The starting design was an antibody Fv set against a sheet and the neighbouring helices of holo-[acyl-carrier-protein] synthase from Veillonella. All structures and outcomes described here were computed, and none was measured.

Target: MKLGIDIIEIERIQKAIERNNAFIERVYTPTEVSYCKGKGKHQYESFAGLYAAKEAFLKALGTGMRYGSWQEIQIDHDELGAPYITISGVFKNIFEQAGYSDVQVSISHCQNIAMAQVILSK

Starting design: VH: EVQLVQSGAEVKKPGESLKISCKGSGYTDPNYVIGWVRQMPGKGLEWMGIILTAMNATRYSPSFQGQVTISADKSITTAYLQWSSLKASDTAMYYCARISPKNLKYGFDLWGQGTLVTVSS VL: DIVMTQTPLSSPVTLGQPASISCRSSQSLLDAIDINFLSWLQQRPGQPPRLLIYEASKRDSGVPDRFSGSGAGTDFTLKISRVEAEDVGVYYCMQTRMTPYTFGGGTKVEIK

Predicted complex (target, then binder):
Amino acid sequence: MKLGIDIIEIERIQKAIERNNAFIERVYTPTEVSYCKGKGKHQYESFAGLYAAKEAFLKALGTGMRYGSWQEIQIDHDELGAPYITISGVFKNIFEQAGYSDVQVSISHCQNIAMAQVILSK
Amino acid sequence: EVQLVQSGAEVKKPGESLKISCKGSGYTDPNYVIGWVRQMPGKGLEWMGIILTAMNATRYSPSFQGQVTISADKSITTAYLQWSSLKASDTAMYYCARISPKNLKYGFDLWGQGTLVTVSS
Amino acid sequence: DIVMTQTPLSSPVTLGQPASISCRSSQSLLDAIDINFLSWLQQRPGQPPRLLIYEASKRDSGVPDRFSGSGAGTDFTLKISRVEAEDVGVYYCMQTRMTPYTFGGGTKVEIK
């Protein structure tokens, strides 16, 4: 079992998004962008939460961004709104070759920060 | 004033258990990260692990996984470092440190005074 | 694990003269929003560590402006423009980009 955690200021994500579109296109999938923008004025805490979840996943996996891309780590939501991770590409291969079979994610927000935890289990 | 206050020095024998504490005072956000750092006599700093108190989630350095337990009681803003069976090689200074939730500097911006643990026969 | 290599191990310095400490990481400490997860700590004799620099180049509150950090990615430098007696101690770089978090081996600054 491997744990990764991340904490990020929502404002830093907001400024990165407002500064140029390359950040959004590099980090988020089209599905994730639609989900976050659907939150209206709360969109930036959602963007920050997904960013924190992707970082937490990479920290749990322990390989960094080597060879893969951010979009290979997609945060989806089930019927009850609970987040889950769909892994593709290089990170999927690394995840499976390390013997992991399950990934769990939790995302939390407070006033100015987003936090995420990822647990990889075999 | 914001500070981390650690429990006092300990003198123990091999095989004994120990739990040391790190209490936050002053301005304390319930959502914080506390890390534990070991410094063996005359040596550098070693990260032991962290706890994210909002999710009661822990991550250990591989060198300390299974050797210690990190826990927290957020109702009293206190983190703990715990051994079930001390070894002489556990003799060291132990620091707790916090990532500030206030401005999220991505470093440990507040350090406790340290707890000296001496384990000898 | 990200290995942090710190040089020199010892830096004896004449009072009032500059000191420069190098830290190199085995992997980039930069994330997607251009944050370098590199901190510099000072440990004075008999004291706990103290944060000096975070995000490679930003001084923590109350840190004198004679301390400066620079670098990005894998190569970082801490400079003390004019060493004072109170600057004696051991300086550590620390990365928080990936767990396990790791420290450099330390640089002892002392007055010669």
């Amino acid at each position: 079992m491997k744990l990764g955690i991340d904490i990020i200021e929502i404002e830093r994500i907001q400024k990165a998004i407002e500064r140029n579109n390359a950040f959004i296109e590099r980090v988020y999938t089209p599905t994730e962008v639609s989900y976050c923008k659907g939150k209206g004025k709360h969109q930036y805490e959602s963007f920050a939460g997904l960013y924190a979840a992707k970082e937490a996943f990479l920290k749990a996996l322990g390989t960094g961004m080597r060879y893969g891309s951010w979009q290979e780590i997609q945060i989806d939501h089930d019927e009850l709104g609970a987040p889950y991770i769909t892994i593709s590409g290089v990170f999927k291969n690394i995840f499976e070759q390390a013997g992991y079979s399950d990934v769990q994610v939790s995302i939390s927000h407070c006033q100015n920060i987003a936090m995420a935890q990822v647990i990889l289990s075999k | 004033e914001v500070q981390l206050v650690q429990s006092g020095a300990e003198v123990k024998k091999p095989g004994e258990s120990l739990k040391i504490s790190c209490k936050g005072s002053g301005y304390t956000d319930p959502n914080y990260v506390i890390g534990w750092v070991r410094q063996m006599p005359g040596k550098g700093l070693e990260w032991m692990g962290i706890i994210l108190t909002a999710m009661n989630a822990t991550r250990y350095s591989p060198s300390f996984q299974g050797q210690v337990t990190i826990s927290a009681d957020k109702s009293i803003t206190t983190a703990y470092l715990q051994w079930s069976s001390l070894k002489a090689s556990d003799t060291a200074m132990y620091y707790c440190a916090r990532i500030s939730p206030k401005n999220l500097k991505y470093g440990f911006d507040l350090w406790g005074q340290g707890t000296l643990v001496t384990v000898s026969s | 694990d990200i290995v942090m290599t710190q040089t020199p191990l010892s830096s004896p310095v004449t009072l009032g003269q500059p000191a420069s400490i190098s830290c190199r990481s085995s992997q980039s400490l930069l994330d997607a929003i251009d944050i370098n997860f590199l901190s510099w700590l000072q440990q004075r004799p008999g004291q706990p560590p103290r944060l000096l620099i975070y995000e490679a180049s930003k001084r923590d509150s109350g840190v004198p402006d004679r301390f400066s950090g620079s670098g990005a990615g894998t190569d970082f430098t801490l400079k003390i423009s004019r060493v004072e007696a109170e600057d004696v101690g051991v300086y550590y770089c620390m990365q928080t980009r990936m767990t396990p978090y790791t420290f450099g081996g330390g640089t002892k600054v002392e007055i010669k």

Binder residues are marked heavy or light, and unmarked residues belong to the target. Numbering runs sequentially along each chain rather than by an antibody scheme.

The heavy chain covered the strands, with heavy L104 and Y106 of CDR-H3 resting on the stretch from I7 to E9. The light chain mostly faced the helices, where light I33 lay against I13 and F23. Salt bridges joined light E55 to target R12 and light R97 to target E55.

## Round 1: light D31->N

In CDR-L1, light D31 hydrogen-bonded to Y51 and sat near the acidic target E55. With the amide, predicted affinity was higher, and this became the working design.

Light N31 only grazed I8, Y51 and E55, while the heavy chain gained packing against C110 and M115. Relief of charge repulsion probably outweighed the lost hydrogen bond.

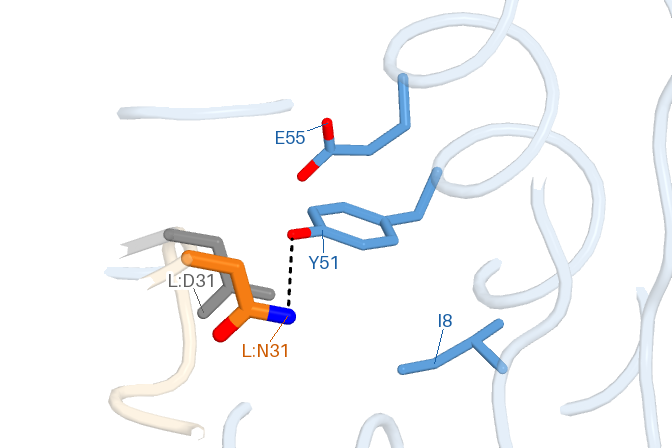
Light D31->N beside I8, Y51 and E55, with the old side chain gray, the new one orange and target residues blue. Here and below, any dashes link polar atoms that lie close in one sampled model; the discussion ignores those that don't recur across predictions.

## Round 2: light N31->T / I35->T / K58->N

Light N31 made only glancing contacts, light I35 leaned on R12, and light K58 of CDR-L2 held a like charge near that arginine. The variant was predicted to bind worse and was set aside.

Light N58 had no steady contact, light T35 scarcely reached R12, and the light A32 backbone lost its hydrogen bond to Y51. These losses may have outweighed any relief of repulsion.

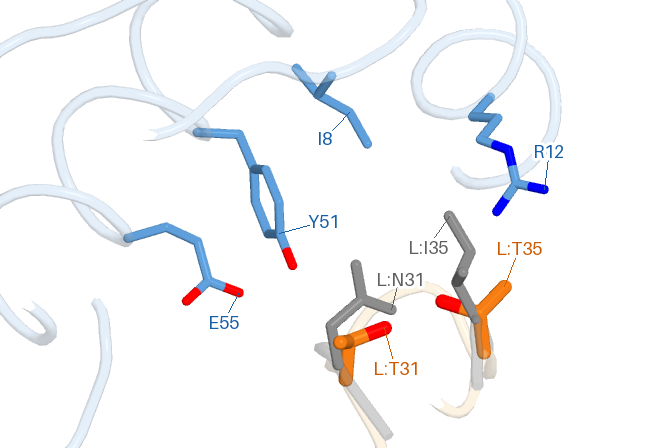
Light N31->T / I35->T with target I8, R12, Y51 and E55.

## Round 3: heavy I50->L / L52->H / L104->D

In CDR-H2, heavy I50 touched I5 and heavy L52 touched I7 and M115, while heavy L104 covered I7, I8, E9 and I113. The modelled interaction became far weaker, so the changes were dropped.

No reliable pose emerged. Polar groups plausibly suited this greasy surface poorly, especially an acid beside E9, but no single change could be blamed.

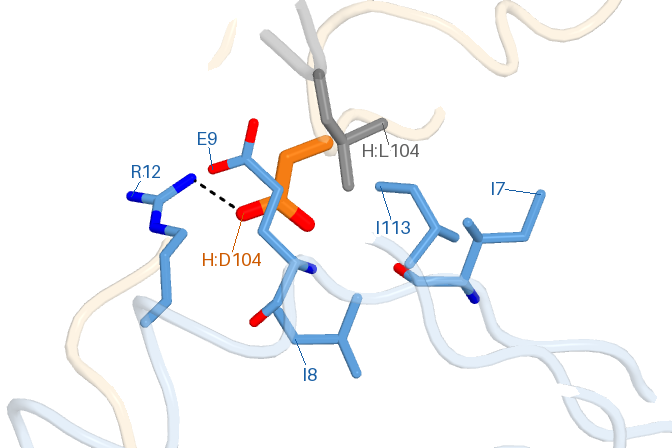
Heavy L104->D with target I7, I8, E9, R12 and I113.

## Round 4: heavy M55->R / heavy K102->M / light N31->T

Heavy M55 of CDR-H2 spanned two strands, at S106, I107 and M115 to Q117. Heavy K102 brushed Q111, and light N31 brushed I8, Y51 and E55. This was a much poorer predicted binder and was not kept.

The binder could not be placed with confidence. Burying arginine's charge in the methionine site was one possible cause.

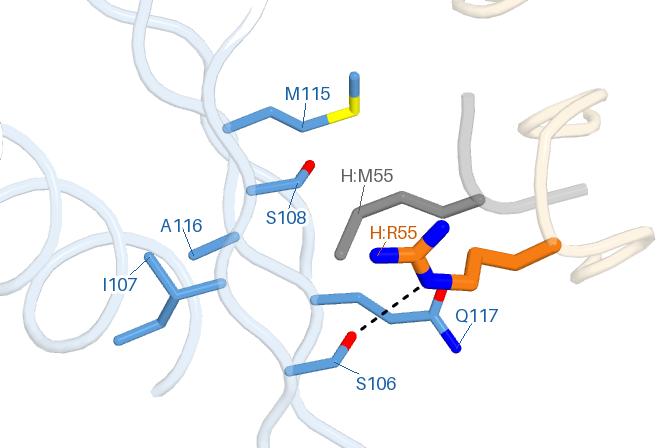
Heavy M55->R with target S106 to S108 and M115 to Q117.

## Round 5: heavy D29->Q / T58->V / L104->F

Heavy D29 of CDR-H1 skimmed C110 and Q111, heavy T58 skimmed L3, and heavy L104 lay on I7 to E9 and I113. The modelled interaction got stronger, and all three changes were carried forward.

Heavy Q29 packed against Q111 and hydrogen-bonded to it, heavy V58 made no steady contact, and heavy F104 retained I7, E9 and I113. The longer amide and the broad ring could each have helped.

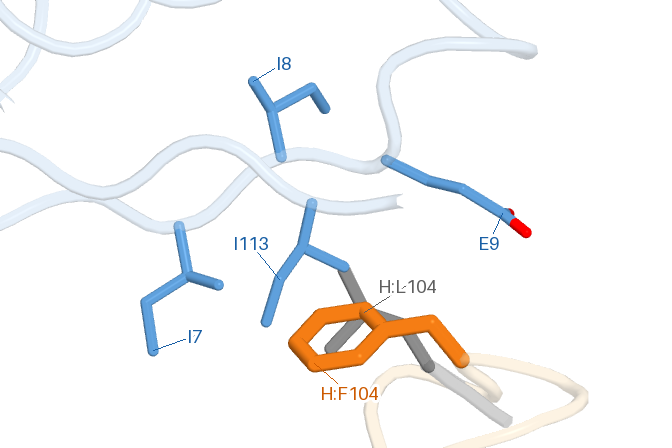
Heavy L104->F with target I7, I8, E9 and I113.

## Round 6: heavy P101->L

The backbone of heavy P101, in CDR-H3, hydrogen-bonded to N112. Leucine was predicted to be deleterious, and proline stayed.

Heavy L101 merely grazed C110 and Q111, and both it and heavy K102 lacked the backbone bonds to N112. Proline's rigidity may have held this version of the loop in place.

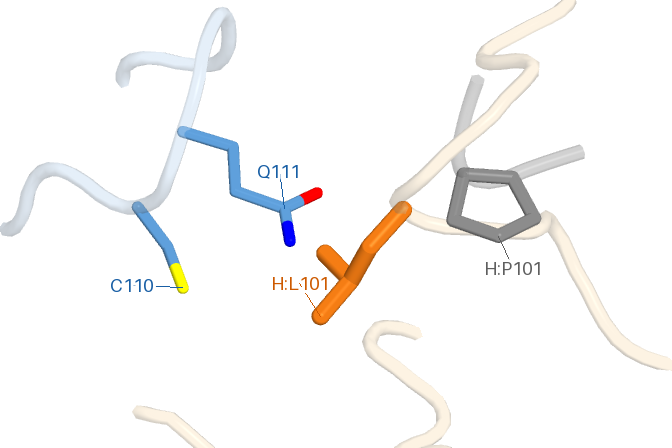
Heavy P101->L with target C110 and Q111.

## Round 7: heavy F104->L

Heavy F104 rested on I7, E9 and I113. Predicted affinity was lower with leucine, so the working design kept its ring.

Heavy L104 added I8 to those contacts, but light T99 came away from I5. Phenylalanine apparently fitted this background better, though the contacts did not clearly show why.

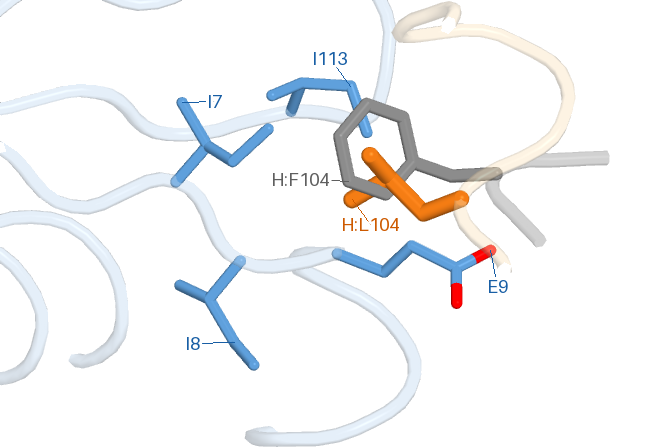
Heavy F104->L with target I7, I8, E9 and I113.

## Round 8: heavy Y32->D / L52->Y / R59->H

Heavy Y32 of CDR-H1 lay against C110 and M115 and hydrogen-bonded to Q111. Heavy L52 covered I5, I7 and M115, and heavy R59 covered L3 and I5. Predicted to bind far worse, the variant was discarded.

Heavy D32 had no steady contact and heavy Y52 lost M115, although heavy H59 bonded to the L3 backbone. Reduced packing around M115 probably contributed.

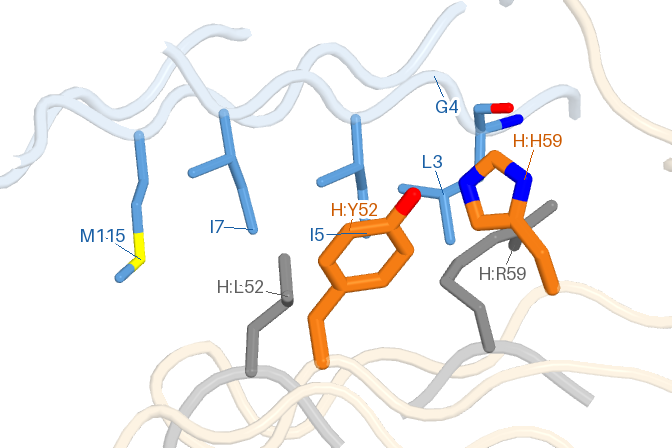
Heavy L52->Y / R59->H with target L3, G4, I5, I7 and M115.

## Round 9: light N31->D

Light N31 sat at the fringe of I8, Y51 and E55. Aspartate made the modelled interaction much weaker, and asparagine remained.

The acid again faced target E55, while light A32 lost its bond to Y51 and light I33 left I8. As in round 1, the comparison suggested charge repulsion, which here seemed to disturb neighbouring residues too.

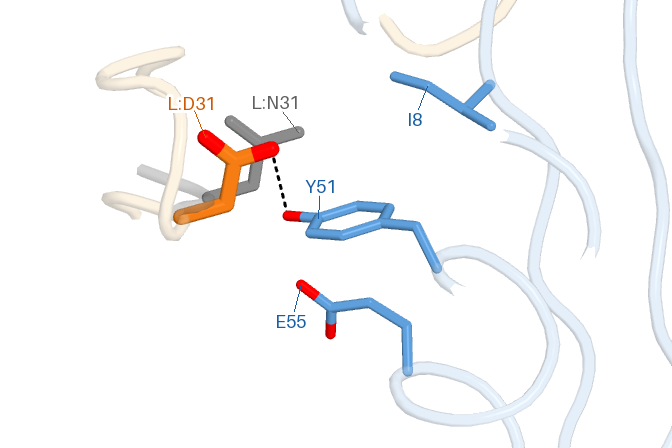
Light N31->D with target I8, Y51 and E55.

## Round 10: heavy V58->I

Heavy V58 of CDR-H2 had no lasting contact with the target. The change was predicted to be neutral and was not adopted.

Heavy I58 just reached Q117, and heavy K102 lost its backbone bond to N112. An extra carbon at so peripheral a site presumably mattered little alone.

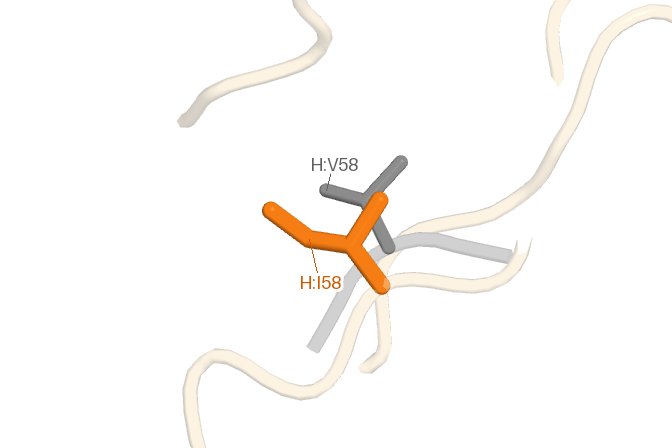
Heavy V58->I, with no target residue close enough to draw.

## Round 11: heavy V58->I / P101->L / F104->L

Heavy V58 stood clear of the target, heavy P101 bonded to N112, and heavy F104 lay on I7, E9 and I113. The combination was a better predicted binder and became the working design, although its parts had been neutral or deleterious singly.

Heavy I58 grazed L3, heavy L101 lightly touched I7, C110, Q111, I113 and M115, and heavy L104 regained I8. The heavy M55 backbone gained a hydrogen bond to Q117. The loops may have settled differently together, but the contacts did not fully explain the reversal.

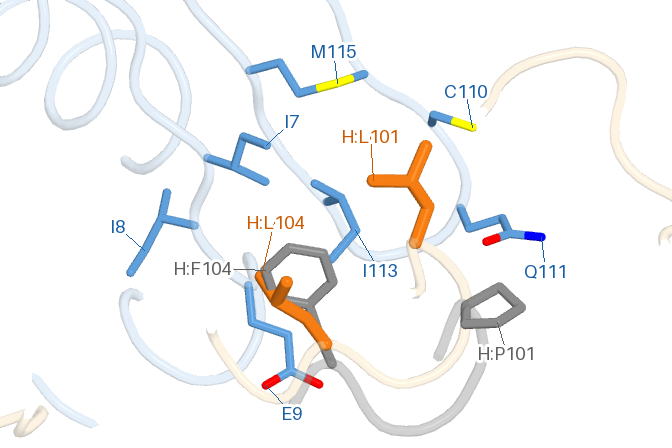
Heavy P101->L / F104->L with target I7 to E9, C110, Q111, I113 and M115.

## Round 12: heavy Y106->R

Heavy Y106 lay along I8 and E9 and hydrogen-bonded to the E9 backbone. With arginine, predicted affinity was far lower, so tyrosine was retained.

Heavy R106 formed a salt bridge with E9 and bonded to the I7 backbone, but it also approached R12. Repulsion and lost aromatic packing likely cost more than the ion pair returned.

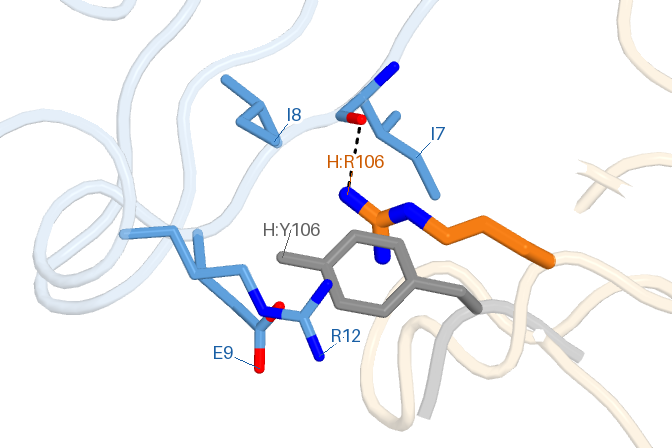
Heavy Y106->R with target I7, I8, E9 and R12.

## Round 13: light A32->R / I35->T / E55->R

Light A32 nestled against Y51 and W70, light I35 leaned on R12, and light E55 paired with that arginine. The set was predicted to be strongly deleterious and was left behind.

There was no dependable pose to inspect. Crowding at the alanine site and charge reversal beside R12 were both plausible causes.

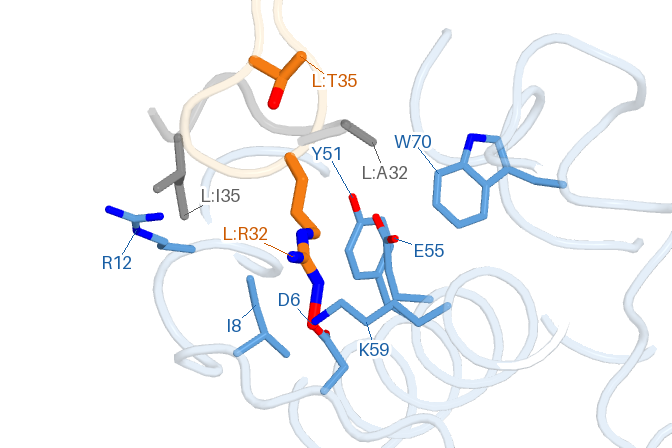
Light A32->R / I35->T with target residues including R12, Y51, E55 and W70.

## Round 14: heavy L101->H / light I33->L / light R97->K

Heavy L101 touched the target only lightly, while light I33 fitted among I8, R12, I13, A16 and F23. Light R97 of CDR-L3 paired with target E55. The modelled interaction got far weaker, and the working design stood.

Heavy H101 made a backbone bond to N112, light L33 traded R12 and A16 for Y51, and light K97 lacked the salt bridge. Even conservative swaps may have spoiled shape and reach, although their effects were not separated.

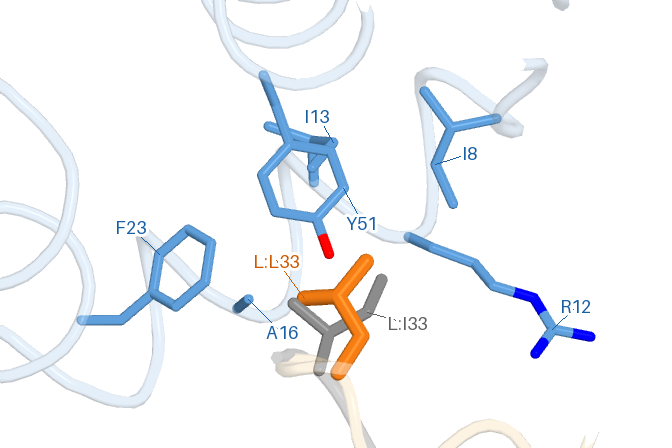
Light I33->L with target I8, R12, I13, A16, F23 and Y51.

## Round 15: heavy L104->F / light K58->A / light R97->Q

Heavy L104 covered I7 to E9 and I113, light K58 sat near R12, and light R97 bridged to target E55 close to K59. This variant was predicted to bind much worse and was not kept.

Heavy F104 held only I7 and I113, light A58 had no steady contact, and light Q97 retained just the backbone bond to K59. Losing the salt bridge and some packing probably outweighed removing like charges.

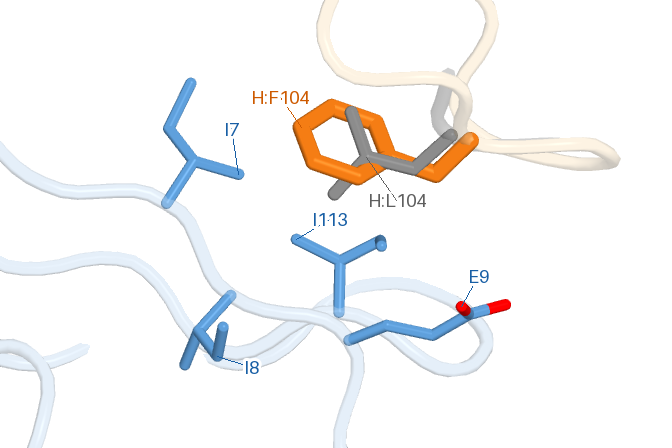
Heavy L104->F with target I7, I8, E9 and I113.

## The final design and the target's preferences

The round 11 design ranked highest and was a far better predicted binder than the start, with a confidently modelled interface. It carried heavy D29->Q / T58->I / P101->L and light D31->N.

Final design: VH: EVQLVQSGAEVKKPGESLKISCKGSGYTQPNYVIGWVRQMPGKGLEWMGIILTAMNAIRYSPSFQGQVTISADKSITTAYLQWSSLKASDTAMYYCARISLKNLKYGFDLWGQGTLVTVSS VL: DIVMTQTPLSSPVTLGQPASISCRSSQSLLNAIDINFLSWLQQRPGQPPRLLIYEASKRDSGVPDRFSGSGAGTDFTLKISRVEAEDVGVYYCMQTRMTPYTFGGGTKVEIK

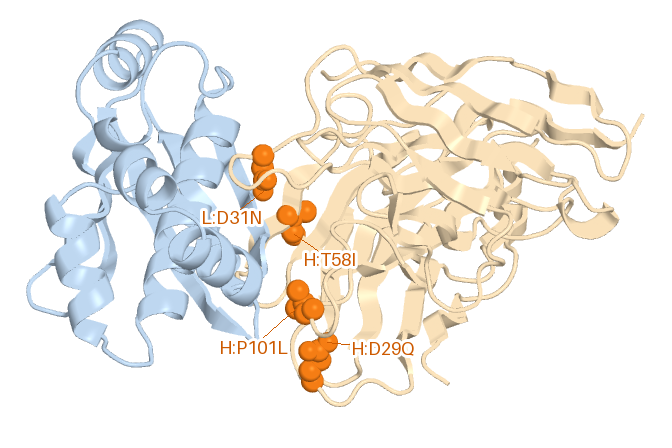
The final complex, with the target pale blue, the binder pale orange and side chains differing from the start as orange spheres.

On the strands, the predictions favored uncharged, largely hydrophobic side chains: heavy M55 across S106 to S108 and M115 to Q117, heavy Y106 along I8 and E9, and leucine or phenylalanine at heavy 104. That last choice appeared to depend on heavy 58 and 101, so these positions were best judged together.

On the helices, they favored a neutral amide at light 31, small light A32 against Y51 and W70, and branched light I33 and I35 around R12. The best designs also kept light E55 paired with target R12 and light R97 with target E55.

The clearest things to avoid were an acid at light 31 and arginine at heavy 106. Grouped changes also argued, less directly, against placing charges on the hydrophobic sheet or giving up either salt bridge.